Designing a minibinder against a c-type cytochrome

The target is a c-type cytochrome from Alloalcanivorax marinus, or possibly one domain of it.

Target sequence: MARALPDTLPALTADADTLDRGRDLYNDNCGICHGFSALGGGVVPDLRYLDEQGHQAFPAIVAGLYADKGMPSFAGDLSLEQVKAIHKYLIKRTGDLRRELQSAP

Starting binder sequence: MIEIVKNYKFSKEEKKFMKKFEKENPKFARKYKEMPDEGLAILIENMIELIKAYQKKGYDKDNIKKLTNFAKLAIFILKQKLKKKQ

Predicted structure:
């Protein structure tokens, strides 16, 4: 049984350099807990499946909205531009997964 | 989880390694120090479950070791935080 991807995604407006930076920032800051290439480990969310609220709250979540729930703040470590690059990378990863699932036999 | 962390014992060698690892990873050390104690305890629990899942799936041993060292650092730091509050 395949997990359902969200019906809507934010528009992806990013060049290749931004996506490469977002990937590197994700792997350096997020990947140890959220999984390499955004593959979750079961107890933490798979970030390819962020819903609309998760996308809308993404900067706040990265800035520590859920620090008391076990998601550390990156506010002192990542600029808003860097957070946007990570977010754009994650939107791309959801799109990649959607295309992968659509091409399966 | 806070009581489990309070009772976790680091050997003399492990304490030495954790102090070095903390210095080598100042970004994450600071994050763990700044987290509410309850949040850091939840993070530790989640990291332990993730380690189990990665071992079961046969993920690369170097990445599992890296995650294990960060989980131990989080435990090390939470113990320090709880000690200061006694």
């Amino acid at each position: 049984m395949a997990r359902a991807l969200p019906d809507t995604l934010p528009a992806l407006t990013a060049d290749a350099d931004t996506l490469d930076r977002g990937r590197d920032l994700y792997n350096d800051n997020c990947g140890i807990c959220h999984g390499f290439s955004a593959l979750g480990g079961g107890v933490v969310p798979d970030l390819r499946y962020l819903d609309e609220q998760g996308h809308q709250a993404f900067p706040a979540i990265v800035a520590g909205l859920y620090a008391d729930k076990g998601m550390p703040s990156f506010a002192g470590d990542l600029s808003l531009e860097q957070v946007k690059a990570i977010h754009k990378y994650l939107i791309k990863r959801t799109g990649d997964l959607r295309r992968e699932l659509q091409s399966a036999p | 989880m806070i009581e489990i962390v309070k009772n976790y014992k680091f050997s003399k060698e492990e304490k030495k390694f954790m102090k070095k690892f903390e210095k080598e990873n100042p970004k994450f050390a600071r994050k763990y120090k700044e987290m509410p104690d309850e949040g850091l305890a939840i993070l530790i629990e989640n990291m332990i479950e993730l380690i189990k899942a990665y071992q079961k799936k046969g993920y690369d041993k170097d990445n599992i070791k890296k995650l294990t060292n960060f989980a131990k650092l989080a435990i090390f730091i939470l113990k320090q935080k709880l000690k200061k509050k006694q």

Every structure and every effect on binding described here is computed, and none has been measured.

Trial 1 makes L50A in the starting design, our first template, and predicted affinity is essentially unchanged. The substitution trims a leucine in the binder's fourth helix to a methyl group. The model cannot place the binder reliably on the target with either residue, so we have no trustworthy contacts to compare. The template keeps Leu50.

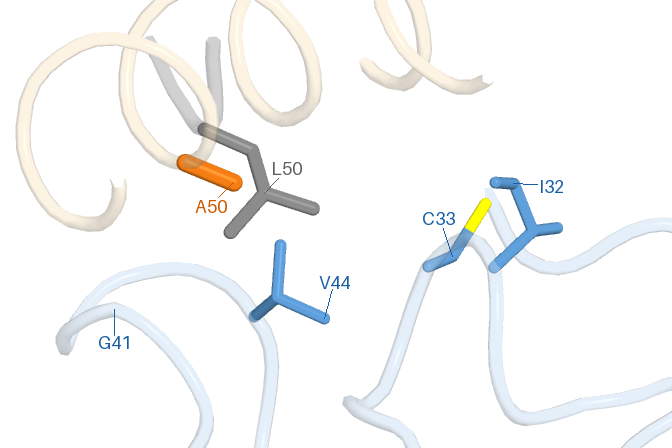
L50A near target Ile32, Cys33, Gly41 and Val44, with the old side chain in gray, the new one in orange and the target's residues in blue. Each close-up shows one of several predicted models, with close polar atoms joined by dashes; the text counts only contacts that most of the models share.

Trial 2, M35Y, gives a predicted loss. In the loop between the binder's third and fourth helices, a flexible methionine becomes a rigid aromatic ring with a hydroxyl group. The ring may be harder to accommodate, but the binder's position is uncertain both before and after, so no particular contact can be blamed. Met35 stays for now.

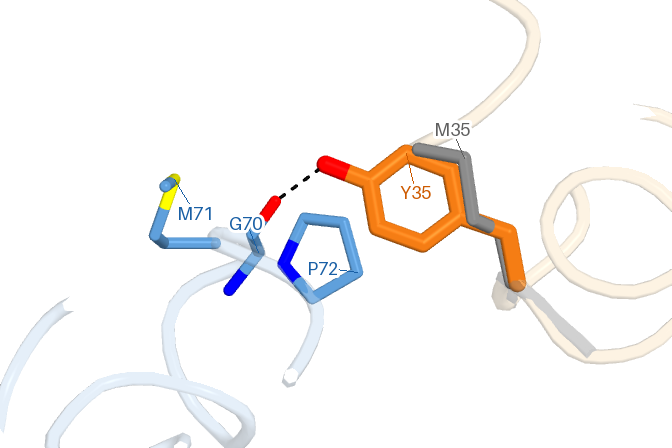
M35Y with target Gly70, Met71 and Pro72, the old binder laid onto the new pose.

With E38D in trial 3, the predicted effect is neutral. Aspartate preserves the negative charge at this position in the fourth helix and holds it one methylene closer to the backbone. The binder still has no well-defined place on the target, and the substitution is dropped.

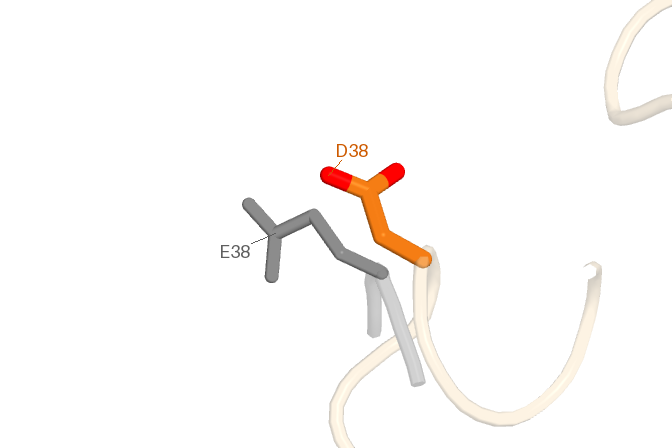
E38D, with no target residue close enough to be drawn.

Trial 4 tests K27M and finds no appreciable change in predicted binding. Methionine is nearly as long as the lysine it replaces in the binder's third helix, but it is uncharged. How the two proteins meet remains unresolved with either side chain, and the template is unaltered.

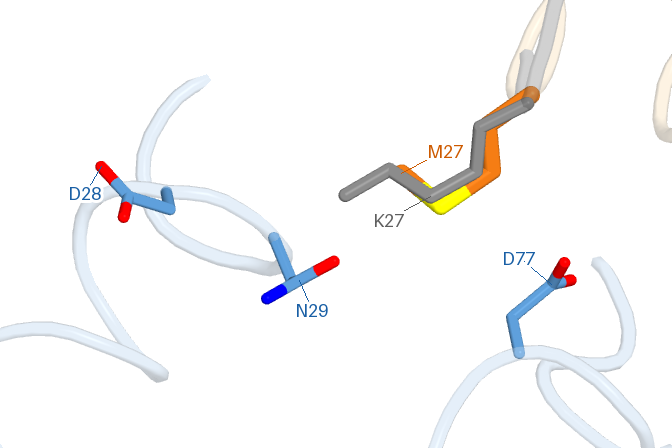
K27M with target Asp28, Asn29 and Asp77.

In trial 5, L43A leaves the modelled interface about as it was. This substitution removes most of another hydrophobic side chain from the fourth helix, and the docking stays uncertain. A neutral result in such a background is weak evidence that a residue is dispensable, since there may be little interface to lose. Leu43 is retained.

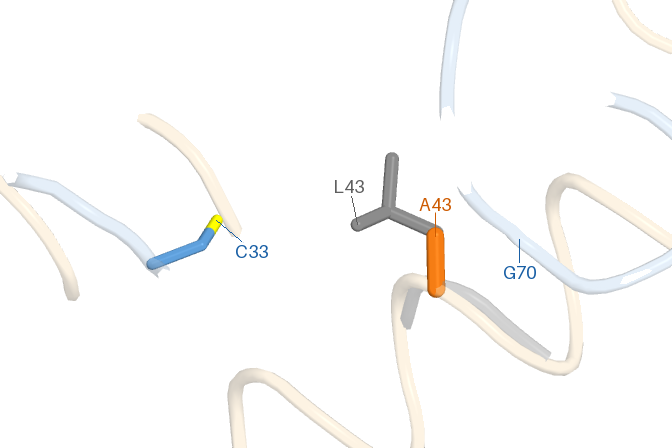
L43A with target Cys33 and Gly70.

Trial 6 is K27Y, and predicted affinity holds roughly level. Tyrosine offers the third helix a broad ring and a hydrogen-bonding group in place of a positive charge. Like methionine at this position, it does not settle the binder into a dependable orientation, so Lys27 remains.

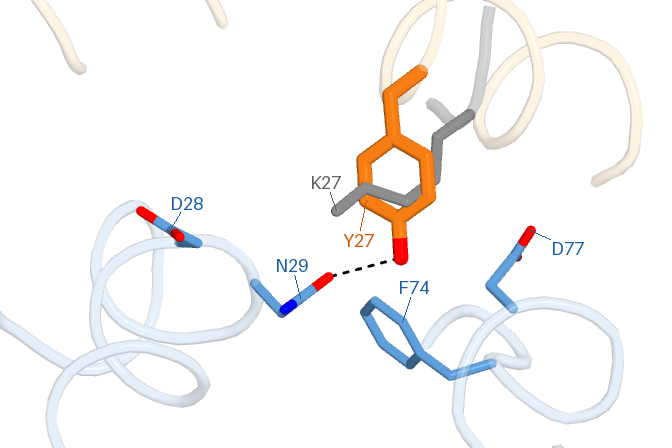
K27Y with target Asp28, Asn29, Phe74 and Asp77.

Trial 7, M35L, is predicted to boost binding. With methionine the binder had no reliable placement, whereas it now docks with its Leu35 resting against target Ala67, Gly70 and Pro72. These target residues are small and offer mostly nonpolar surface. Leucine is shorter and less flexible than methionine and less bulky than tyrosine, so a reasonable inference is that its compact, branched shape suits the patch better than either. The M35L design becomes the template.

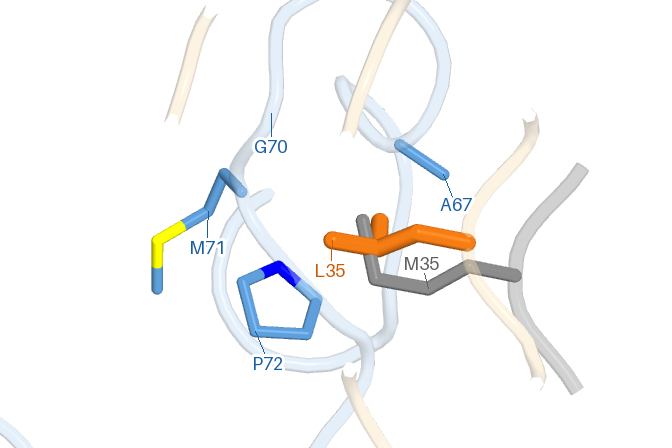
M35L with target Ala67, Gly70, Met71 and Pro72.

Trial 8 combines L35W/E38N/G39Q, and the modelled interface deteriorates sharply. In the template, binder Leu35 covers the patch just described, while in the fourth helix Glu38 grazes target Asp68 and Gly39 lies lightly against the target stretch from Ala67 to Gly70. After the substitutions, the model no longer finds a convincing complex. Tryptophan adds a large double ring, and glutamine adds a side chain where there was none, so crowding is plausible. Asparagine also removes a charge, however, and we cannot divide the loss among the three. None is kept.

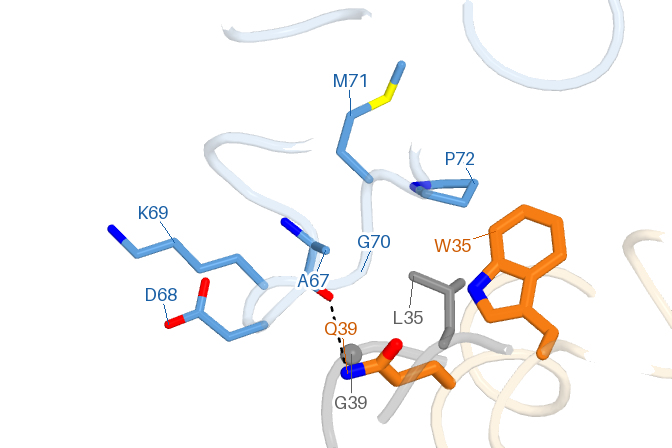
L35W and G39Q with the target stretch from Ala67 to Pro72.

For N46V, in trial 9, the result is a large predicted loss. Asn46, in the binder's fourth helix, lies against target Pro45, and with valine the binder's placement becomes uncertain. One might expect a hydrophobic residue to suit a proline neighbour. But valine branches close to the backbone and lacks asparagine's polar amide, and either difference could upset the local fit. The template keeps Asn46.

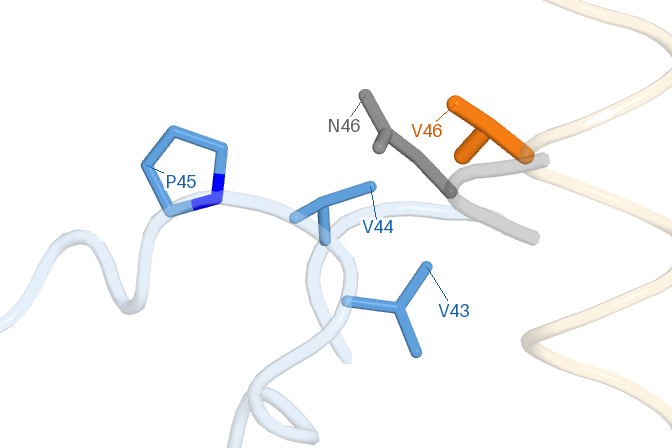
N46V with target Val43, Val44 and Pro45.

Trial 10 introduces P36Q/N63A/L67V with little net effect on predicted affinity. In the binder's loop, Pro36 touches target Ala67, while glutamine finds no lasting partner. In the fifth helix, alanine at position 63 meets target Phe36 just as asparagine did. Shortening binder Leu67 to valine preserves its contact with Phe36 but gives up target Ile32. The lost contacts may be minor, or the substitutions may offset one another. The set is not carried forward.

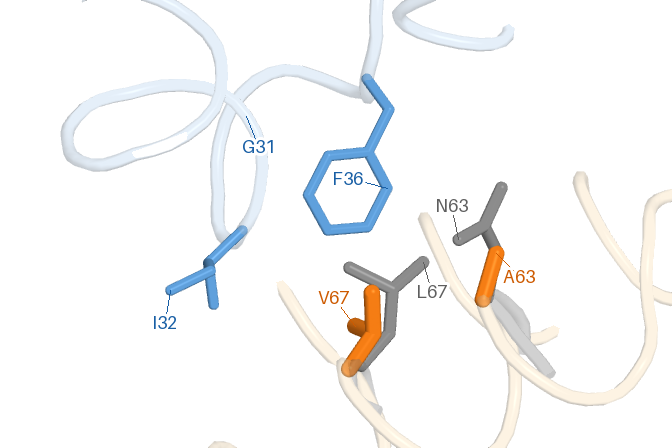
L67V and N63A with target Gly31, Ile32 and Phe36.

In trial 11, E45K makes no real difference to predicted binding. It reverses a charge in the binder's fourth helix, but neither glutamate nor lysine is in consistent contact with the target. That lack of a partner probably explains the tolerance, and Glu45 stays.

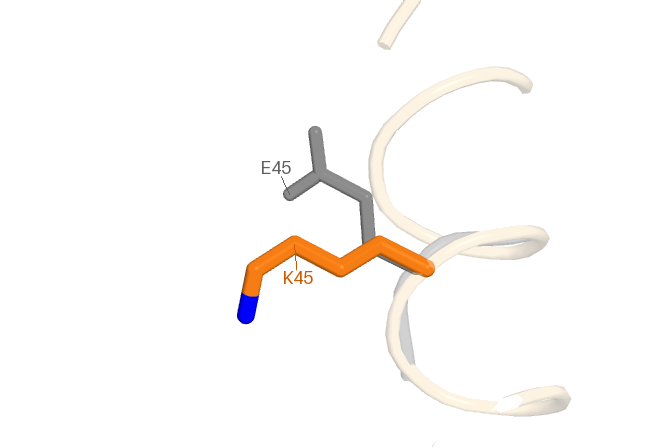
E45K, with no target residue near enough to be shown.

Trial 12 makes L35F, which is predicted to diminish binding greatly. Binder Leu35 fits against target Ala67, Gly70 and Pro72, and the defined docking disappears when phenylalanine takes its place. Both residues are hydrophobic, so shape and size are the likely explanation. This agrees with the tyrosine result and is compatible with the tryptophan combination: the site appears to accept a branched aliphatic group much more readily than a ring. Leu35 is retained.

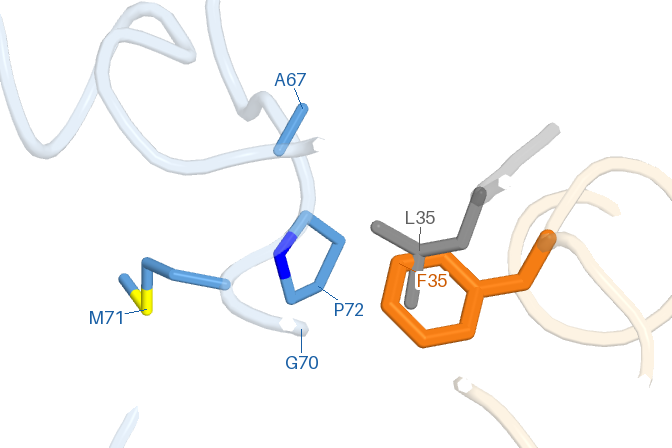
L35F with target Ala67, Gly70, Met71 and Pro72.

Trial 13, N7K/N63E/K84A, brings a predicted gain. Binder position 7, in the first helix, and position 84, in the fifth, have no persistent contact with the target before or after. At position 63, glutamate lies against target Phe36 as asparagine did. The contacts therefore do not explain the gain. Glutamate and alanine both favor helices and might steady the binder, but no substitution is tested alone, so none can take the credit. All three enter the template.

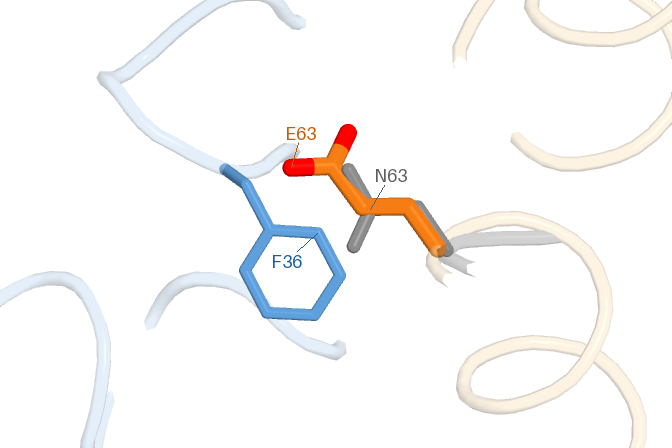
N63E with target Phe36.

With E49L/Y54D/K66E in trial 14, predicted affinity is far lower. In the template's fourth helix, Glu49 only brushes target Val43, while Tyr54 lies against target Gly35 and hydrogen bonds to the backbone of target Phe36 and Leu39. Lys66, in the binder's fifth helix, also leans on Phe36. The variant has no dependable docking. Aspartate is probably too short to reproduce the tyrosine's packing and hydrogen bonds, which makes Y54D a natural suspect, although the charge removed at 49 and the charge reversed at 66 could also contribute. All three are discarded.

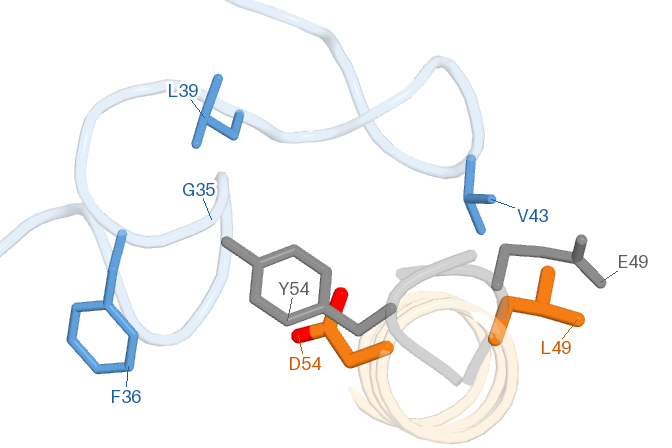
Y54D and E49L with target Gly35, Phe36, Leu39 and Val43.

Trial 15 tests E38L, and the predicted effect is negative. Binder Glu38 makes only glancing contact with target Asp68, and leucine has no regular target contact at all. So small a change does little to explain the loss. Perhaps this edge position prefers a charged residue to an exposed hydrophobic one, which would fit the neutral result with aspartate, though that came before the binder had a settled placement. Glu38 stays.

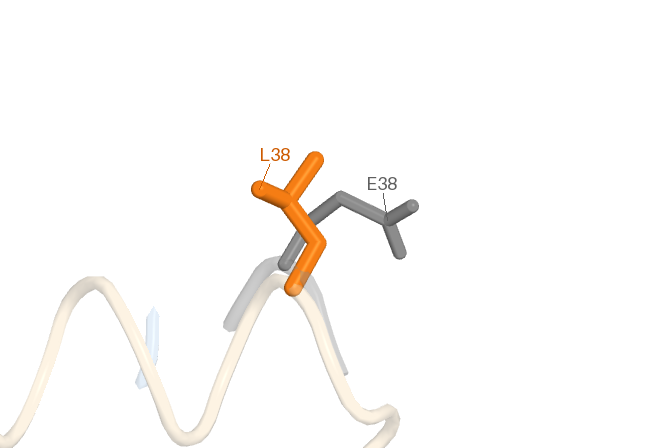
E38L, with no target residue within drawing range.

In trial 16, F70G improves the modelled interface greatly. Phe70, in the binder's fifth helix, presses against target Ile32, and glycine leaves only a faint contact there. Other contacts shift too: binder Ala53 now reaches target Val43, while binder Leu50 leaves target Cys33. Glycine usually destabilizes a helix, so the gain suggests that the ring was in the way and that removing it lets the binder seat better. A residue can touch the target without helping the fit. F70G joins the template.

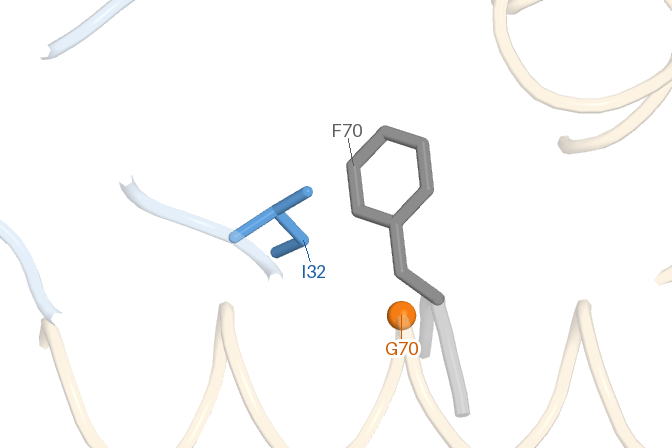
F70G with target Ile32.

Trial 17, Y59F, produces a large predicted loss. Tyr59, in the loop between the binder's fourth and fifth helices, sits against target Leu39. Phenylalanine scarcely reaches that residue, and the contact between binder Ala53 and target Val43 is lost as well. Only a hydroxyl group has been removed, and it has no evident hydrogen bond to the target, so it may instead help position the ring or organize the binder's loop. The template keeps Tyr59.

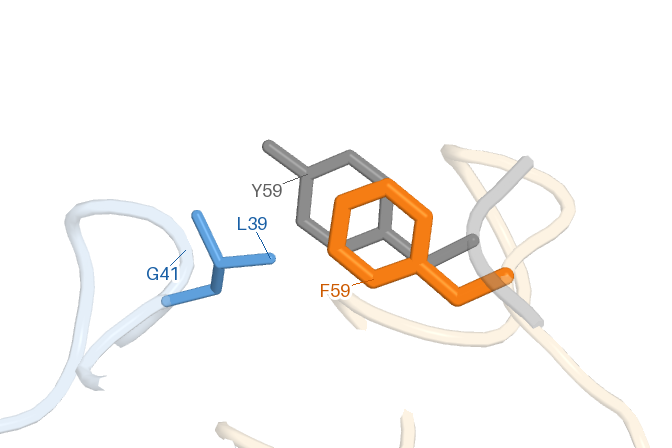
Y59F with target Leu39 and Gly41.

The best design overall is the template from trial 16, carrying N7K/M35L/N63E/F70G/K84A. Its predicted binding is far stronger than that of the starting design, and its interface is modelled with confidence.

Final binder sequence: MIEIVKKYKFSKEEKKFMKKFEKENPKFARKYKELPDEGLAILIENMIELIKAYQKKGYDKDEIKKLTNGAKLAIFILKQKLKAKQ

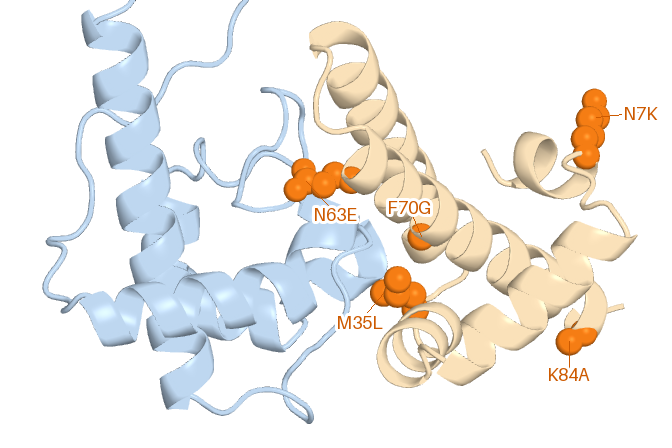
The whole final complex, with the target in pale blue, the binder in pale orange and the side chains that differ from the start as orange spheres.

Against this target, the predictions favor a compact, branched hydrophobic residue at binder position 35, with leucine covering target Ala67, Gly70 and Pro72. They also favor room at position 70 opposite target Ile32, Asn46 in the fourth helix and a tyrosine, hydroxyl included, at position 59 beside target Leu39. Binder Tyr54 looks worth preserving for its hydrogen bonds to the backbone of target Phe36 and Leu39, although it was only changed in combination.

Further support comes from the final model's contacts more than from decisive trials. Binder Phe28 supplies an aromatic surface for target Asn29, Ile32 and Phe74, and binder Leu43, Leu50 and Leu67 provide aliphatic packing around the target stretch from Ile32 to Phe36. Binder Glu63 and Lys66 also rest on target Phe36. In the binder's third helix, long basic side chains suit the site: Arg30 and Lys31 form salt bridges with target Asp77, and Lys27 hydrogen bonds to target Asn29.

The predictions disfavor aromatic rings at binder position 35, valine at 46, leucine at 38 and phenylalanine at either 59 or 70. Making a side chain more hydrophobic does not reliably help here, and the modelled interface is best served by side chains sized to the space available, with the polar groups of Asn46 and Tyr59 left in place.